# Reading a two-helix minibinder against NsrR

The target is the HTH-type transcriptional repressor NsrR from Clostridia: MKRKDNNSGFFLFWRGAIMQLKITTDYAIRIVYYLACRGEVITASELAYELKIPESYIPKITKKLKEANIITACEGIKGGYSLVKKTEDISLFDIISSTEVTMKLNRCLEEDGFCSRNATEHCKVHKILLDVQQTYDNLLKGIKVSEIIKPDADELSE

The starting design is a 63-residue minibinder: SDRAIRKLYKKLRALKKAIRKRLRELVRAIEKGKNPKKPLKSIRELLEEFKKTLKALIKAMIS

Modelled complex:
């Protein structure tokens, strides 16, 4: 039964990486939050200690965040990381997409435009999956790091 | 707070399963020529709840 897992839209909807956050995605969110709260250059050792992240994971995560232009490394003697962008310009979509293989919910939405259902590019299924994908992406893009680090009304009372 | 975080993780997993189920129902409805409006609305409502729950989880994790 080789065609049971034929990369049809059904089986690609919930590739584990998209709806089940990887531990590295969790750690990436923590790192970005901590850098945003501190507003300064922070060493890999401090990130690991303060965020309870195993040191062996730090290089992997920071590499992905650098490649996504979310953080920058301060090379030379001091060493460490800081944010490249303002916190209102970094979304959860940016962080999650830097650590996940794909954000696409369905194979038909990939760049080559292929649809395994042997439908035209205007098929009803493709159009509706595109709408769902856009809704999902916009929800994540709407969650900014600044929103996460800013206190609630309760926190302002301090 | 660990209790609240575990509850939020469980809610996210339940929402993931519900969204997956509704997506399958949506695609099947379209293939049968049925109106997709109702299942599509349900998916959008579940996605909004997923957003709210994810925000709550992240805030709880960094508190």
């Amino acid at each position: 039964m080789k065609r049971k897992d034929n990369n049809s839209g059904f089986f690609l909807f919930w590739r584990g990486a998209i709806m089940q956050l990887k531990i590295t995605t969790d750690y990436a969110i923590r790192i970005v939050y901590y850098l945003a709260c501190r507003g300064e250059v922070i060493t890999a050792s401090e990130l690991a200690y303060e965020l309870k992240i195993p040191e062996s994971y730090i290089p992997k995560i920071t590499k992905k965040l650098k490649e996504a232009n979310i953080i920058t490394a301060c090379e030379g003697i001091k060493g460490g990381y800081s944010l490249v962008k303002k916190t209102e310009d970094i979304s959860l979509f940016d962080i999650i997409s830097s650590t996940e293989v794909t954000m696409k919910l369905n194979r038909c939405l990939e760049e080559d435009g292929f649809c395994s259902r042997n439908a035209t590019e205007h098929c009803k299924v493709h159009k509706i999956l595109l709408d769902v994908q856009q809704t999902y992406d916009n929800l994540l893009k709407g969650i900014k790091v600044s929103e996460i680090i800013k206190p609630d009304a309760d926190e302002l009372s301090e | 707070s660990d209790r609240a975080i575990r509850k939020l993780y469980k809610k996210l997993r339940a929402l993931k399963k519900a969204i997956r189920k509704r997506l399958r129902e949506l695609v099947r409805a379209i293939e049968k020529g049925k109106n997709p409006k109702k299942p599509l609305k349900s998916i959008r409502e579940l996605l909004e709840e997923f957003k709210k729950t994810l925000k709550a989880l992240i805030k709880a994790m960094i508190s």

The binder's two helices lie across a largely hydrophobic site. It includes the target's loop from W14 to L21, a helical stretch from K124 to L140, and a region around I29, Y33, L92 and I148. All structures and effects here come from computation, and none from experiment. Each round is compared with the parent sequence, meaning the best design up to that point.

## The patches around target I128 and I148

Can I order I30->V without worrying about losing binding? Yes, binding is predicted to improve. Binder I30, in helix 1, rests against target K124, V125 and I128, and valine reaches the same residues. It keeps the branched, nonpolar shape with one carbon less, so it may fit more comfortably, though the contacts alone do not explain the gain. V30 joins the parent sequence.

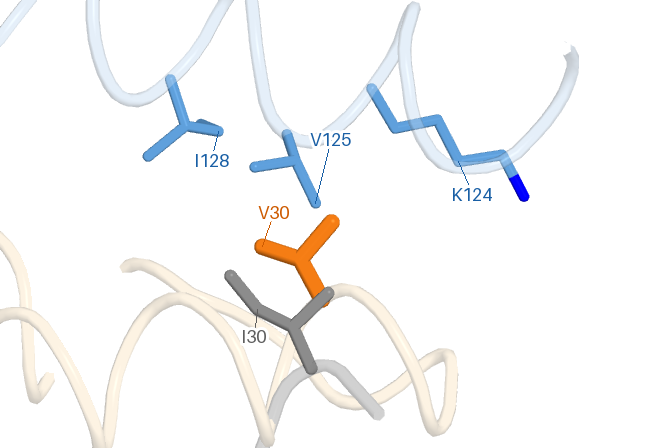
Binder I30->V beside target K124, V125 and I128, with the old side chain in gray, the new one in orange and the target's residues in blue. Throughout, dashed lines are the polar contacts of just the one model drawn; some don't hold up in repeat predictions, and the text doesn't count them.

How, does K55->M change binding to the target? It leaves predicted binding about as it is. Binder K55, in helix 2, lies against target I143 and forms a salt bridge with E147. Methionine keeps the I143 contact but has no charge to pair with E147, which suggests that this salt bridge adds little. The parent sequence keeps K55.

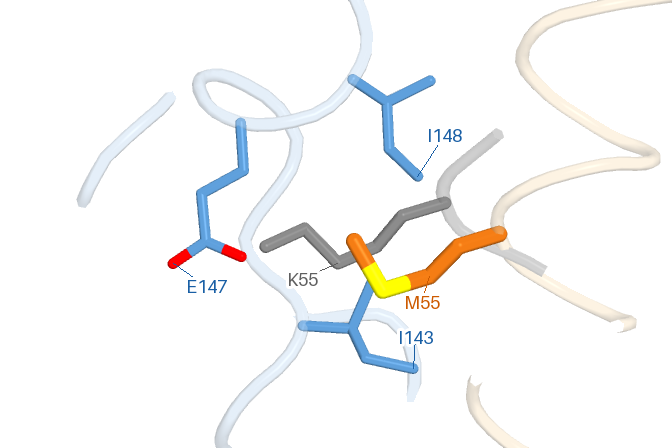
Binder K55->M with target I143, E147 and I148.

What is your best estimate: does L26->Y strengthen, weaken or preserve binding? It weakens it greatly, by this estimate. Binder L26, in helix 1, sits against target I128. With tyrosine there, the complex cannot be modelled reliably, so the new contacts are unknown. A rigid ring with a polar tip may be too bulky for the space that leucine fills. L26 stays.

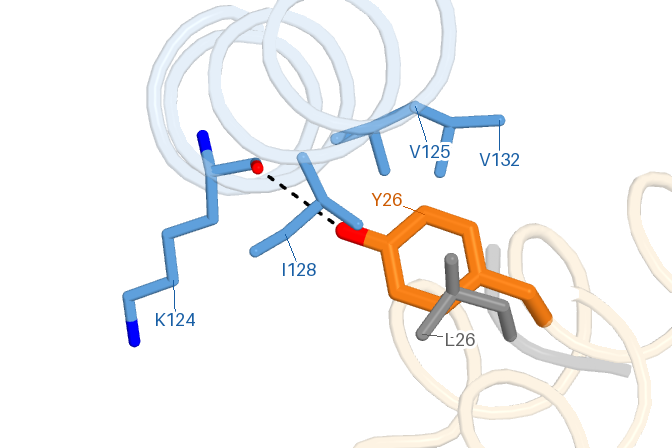
Binder L26->Y near target K124, V125, I128 and V132.

Is I58->L safe to order without losing binding? Yes, predicted binding should hold steady. Binder I58, late in helix 2, touches target I29, Y33, L92 and I148. Leucine keeps L92 and I148 and lets go of the others. New contacts elsewhere, including binder L47 with target L139, may offset that loss. The substitution is not carried forward.

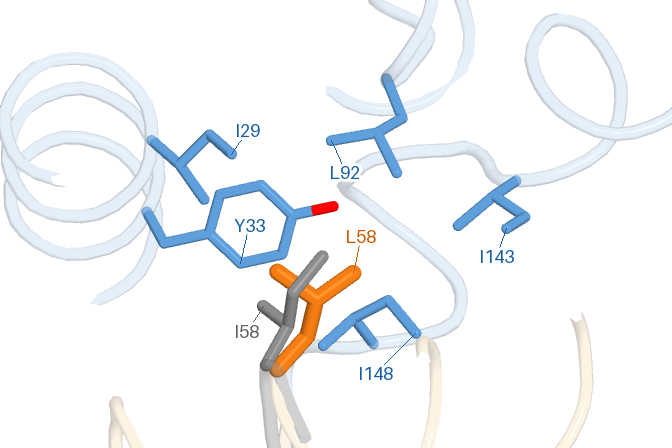
Binder I58->L among target I29, Y33, L92, I143 and I148.

## The target's N-terminal loop

What does K16->S do to binding? It boosts predicted binding. Binder K16, in helix 1, leans on target M19. Serine keeps that contact and adds a hydrogen bond to the backbone of target I18. Loops often leave backbone groups available, and a short hydroxyl side chain is a plausible partner for them. Binder V27 also gains target L129, and binder M61 gains target R30, so the benefit may not be entirely local. S16 enters the parent sequence.

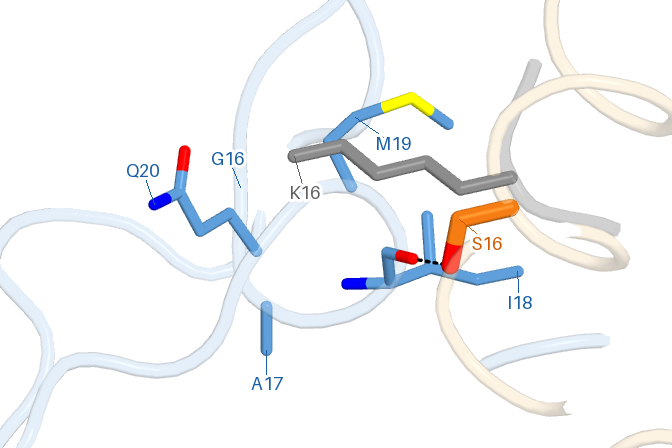
Binder K16->S beside the target loop from G16 to Q20, including I18 and M19.

Would you estimate that R20->M and F50->Y together strengthen, weaken or preserve binding? They strengthen it, by this estimate. In helix 1, binder R20 touches target W14 and M19, whereas methionine touches W14 and G16, offering the tryptophan a flexible, uncharged neighbor. In helix 2, binder F50 rests on target I18. Tyrosine instead meets M19 and Y136 and forms a hydrogen bond to the M19 backbone, which phenylalanine's side chain cannot do.

Binder Y9 and L12 also gain target L21, while the hydrogen bond from binder S16 disappears. Neither substitution is tested alone, so the credit belongs to the pair, and both enter the parent sequence.

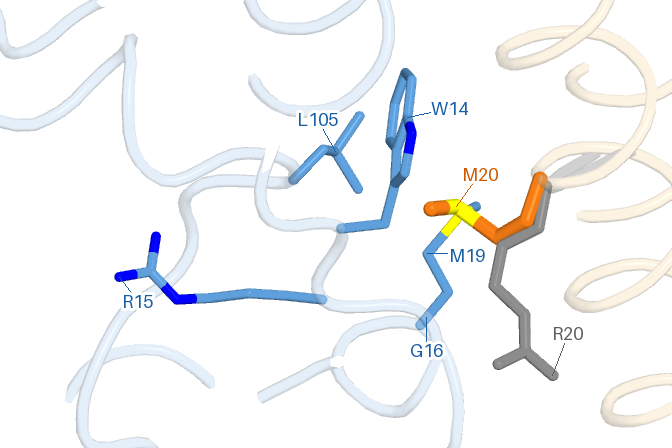
Binder R20->M with target W14, R15, G16, M19 and L105.

## The middle of helix 2 and the flanks of helix 1

Can I order E31->D with L47->Q and count on keeping binding? No, binding is predicted to drop. Binder E31, at the end of helix 1, forms a salt bridge with target R117. The shorter aspartate loses it and only grazes target E121 and V125. Binder L47, midway along helix 2, contacts target T135 and L139, but the polar glutamine keeps only T135. Either loss could account for the drop, and neither substitution is kept.

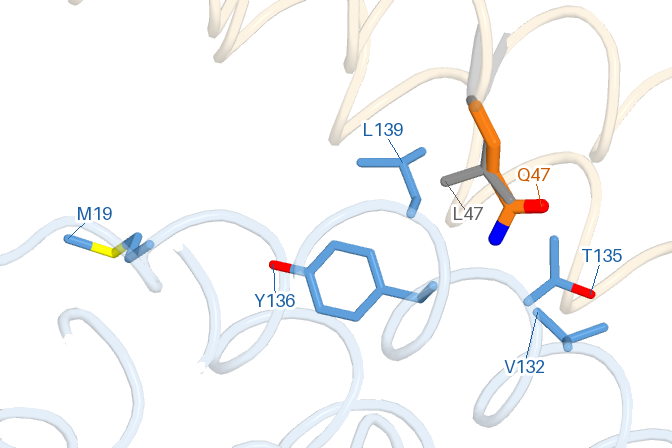
Binder L47->Q near target M19, V132, T135, Y136 and L139.

Briefly, how do R13->S and R24->Y change binding? They leave predicted binding much as it is. These helix 1 arginines lie against the target's loop, R13 at Q20 and R24 at W14. Serine hardly reaches Q20, and tyrosine leaves W14 to brush target D5 and F11. Binder L23 loses W14 as well, while binder M20 trades target G16 for M19. The loop seems to accept more than one arrangement. The parent sequence retains both arginines.

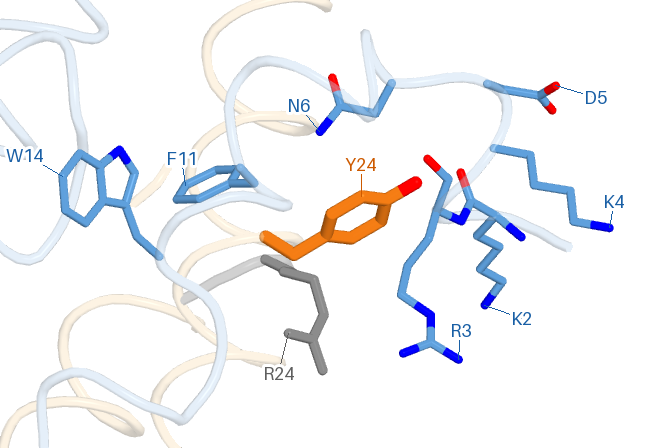
Binder R24->Y near target D5, F11, W14 and neighboring N-terminal residues.

By your best estimate, does K21->R strengthen, weaken or preserve binding? It preserves it, by this estimate. Neither lysine nor arginine makes a lasting contact with the target from this helix 1 position. Exchanging one long, positive side chain for another away from the interface gives the target little to respond to. K21 remains.

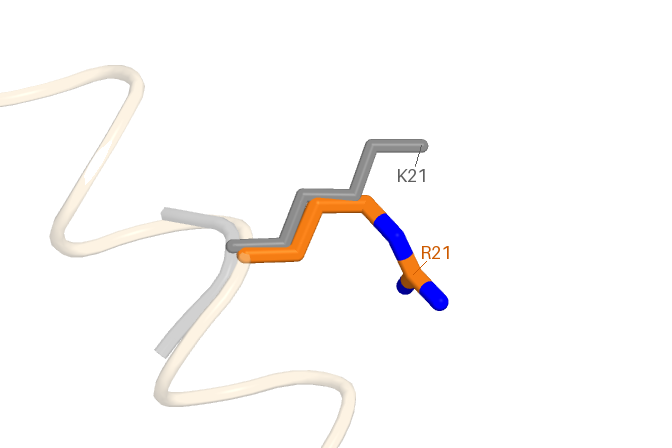
Binder K21->R, with no target residue close enough to be drawn.

## Along helix 2

Could I order I62->V without putting binding at risk? Yes, binding is expected to stay level. Binder I62, at the tip of helix 2, touches target Y33, and valine does too, while nearby binder M61 picks up target I29. The smaller branched side chain apparently covers the ring well enough. With no clear gain, the parent sequence keeps I62.

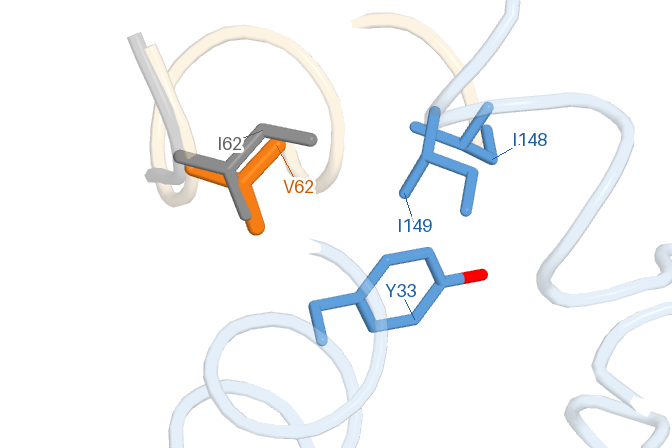
Binder I62->V beside target Y33, I148 and I149.

What effect does L54->K have on binding? It erodes predicted binding. Binder L54 meets target L92, and lysine still reaches that residue. However, it brings a charge into largely nonpolar surroundings, where shedding water is probably costly. Binder Y50 also loses target Y136, and binder Y9 and L12 lose target L21. New contacts at the end of helix 2 do not make up the difference, and L54 stays.

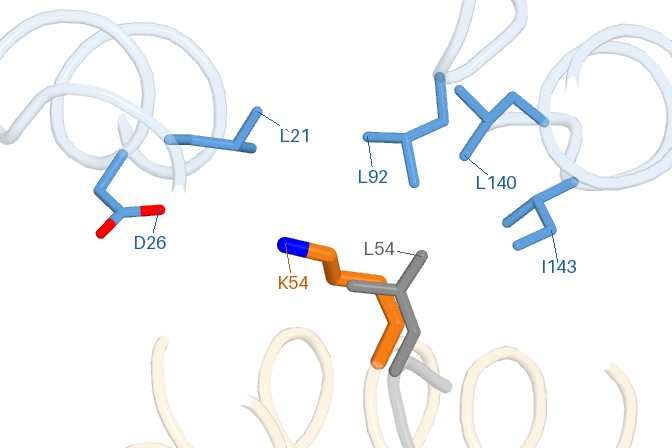
Binder L54->K among target L21, D26, L92, L140 and I143.

Is your best estimate that I58->A strengthens, weakens or preserves binding? It preserves it, by this estimate. Alanine keeps target Y33 and I148 but gives up the contacts isoleucine makes with I29 and L92. Binder M61 gains target I29 and R30, perhaps compensating. Taken with the leucine result, this suggests that position 58 accepts nonpolar side chains of quite different sizes. I58 is retained.

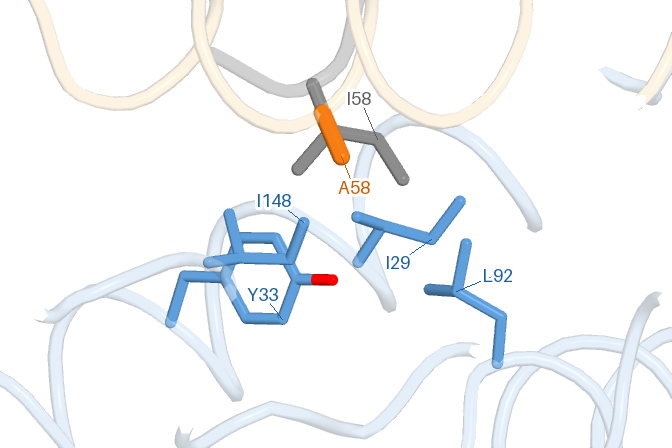
Binder I58->A with target I29, Y33, L92 and I148.

Can I order L40->V with no concern about binding? No, the prediction is that binding falls. Binder L40, early in helix 2, reaches target I128, whereas valine has no consistent target contact. It is probably too short, and its branching near the backbone is also less suited to a helix. Binder V30 picks up I128, but binder I19, M20 and R24 each lose a contact with the target's loop. The parent sequence keeps L40.

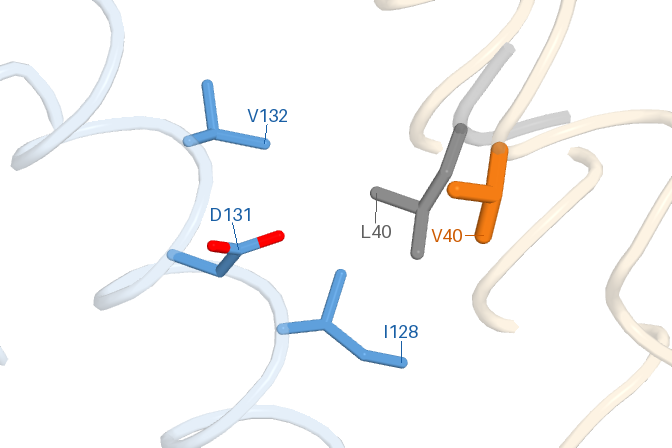
Binder L40->V near target I128, D131 and V132.

In short, how does E48->R affect binding? It leaves predicted binding essentially unchanged. Although binder position 48 is next to the interface residue L47, neither glutamate nor arginine engages the target from there. Even a reversal of charge seems to matter little without a partner nearby. E48 stays.

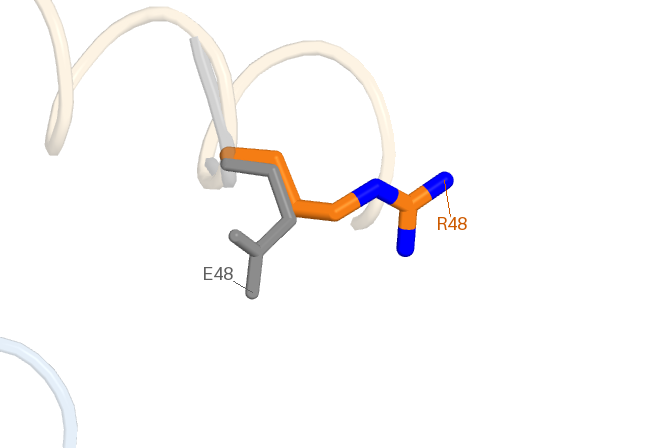
Binder E48->R, with no target residue near enough to be shown.

Could you estimate whether L47->Q with K59->R strengthens, weakens or preserves binding? The pair weakens it sharply, by this estimate. Glutamine at binder position 47 again keeps target T135 and loses L139. Binder K59 only skims target I148, and arginine makes fuller contact with it. Elsewhere, binder Y9 loses target L21 and binder M61 loses target D26.

Both rounds containing L47->Q fare worse, which casts suspicion on a polar amide at this hydrophobic spot. It is never tested alone, however, and the contacts do not explain why this drop is larger. Neither substitution is carried forward.

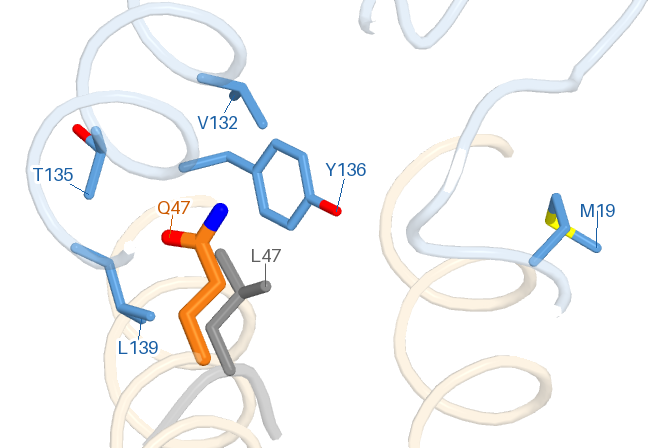
Binder L47->Q facing target M19, V132, T135, Y136 and L139.

## The edge at target D26

May I order Y9->R without fear of losing binding? Yes, predicted binding should hold. Binder Y9, early in helix 1, lies against target L21 and D26 and forms a hydrogen bond to D26. Arginine makes a salt bridge with D26 instead, but it gives up L21 and brings its charge close to the positive target R30. The attraction and the costs may roughly cancel. Y9 remains.

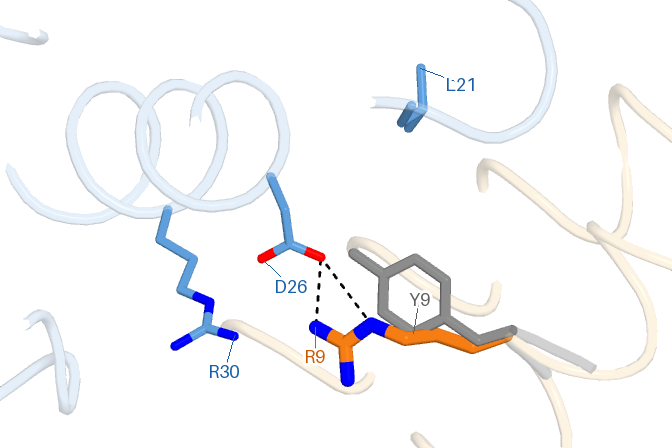
Binder Y9->R with target L21, D26 and R30.

## What the target asks of a binder

The best design overall carries I30->V, K16->S, R20->M and F50->Y, and it is predicted to bind far better than the starting design, with a confidently modelled interface.

Its sequence is: SDRAIRKLYKKLRALSKAIMKRLRELVRAVEKGKNPKKPLKSIRELLEEYKKTLKALIKAMIS

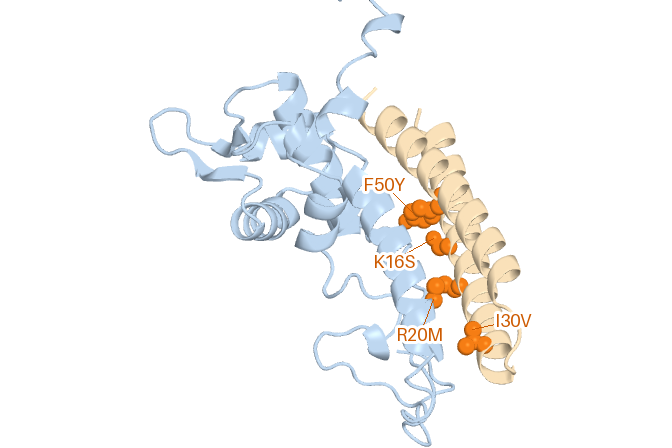
The whole final complex, with the target in pale blue, the binder in pale orange and the side chains that differ from the start as orange spheres.

The predictions favor a continuous nonpolar face with carefully sized side chains. Binder L26 and L40 meet target I128, and valine is preferred to isoleucine at binder position 30, against target K124 and V125. Along helix 2, the predictions favor keeping L54 against target L92 and, less certainly, L47 against target T135 and L139.

At the target's loop, they favor serine over lysine at binder position 16, although its hydrogen bond does not persist. They also favor the pairing of binder M20, beside target W14, with binder Y50, whose hydroxyl reaches the backbone of target M19. Binder E31 may be worth keeping for its salt bridge to target R117.

Binder positions 9, 13, 21, 24, 48, 55, 58 and 62 tolerate the substitutions tried, with no predicted gain. What the predictions advise against is a bulky ring at binder position 26, a shorter side chain at 40, a charge at 54 and, probably, a polar amide at 47.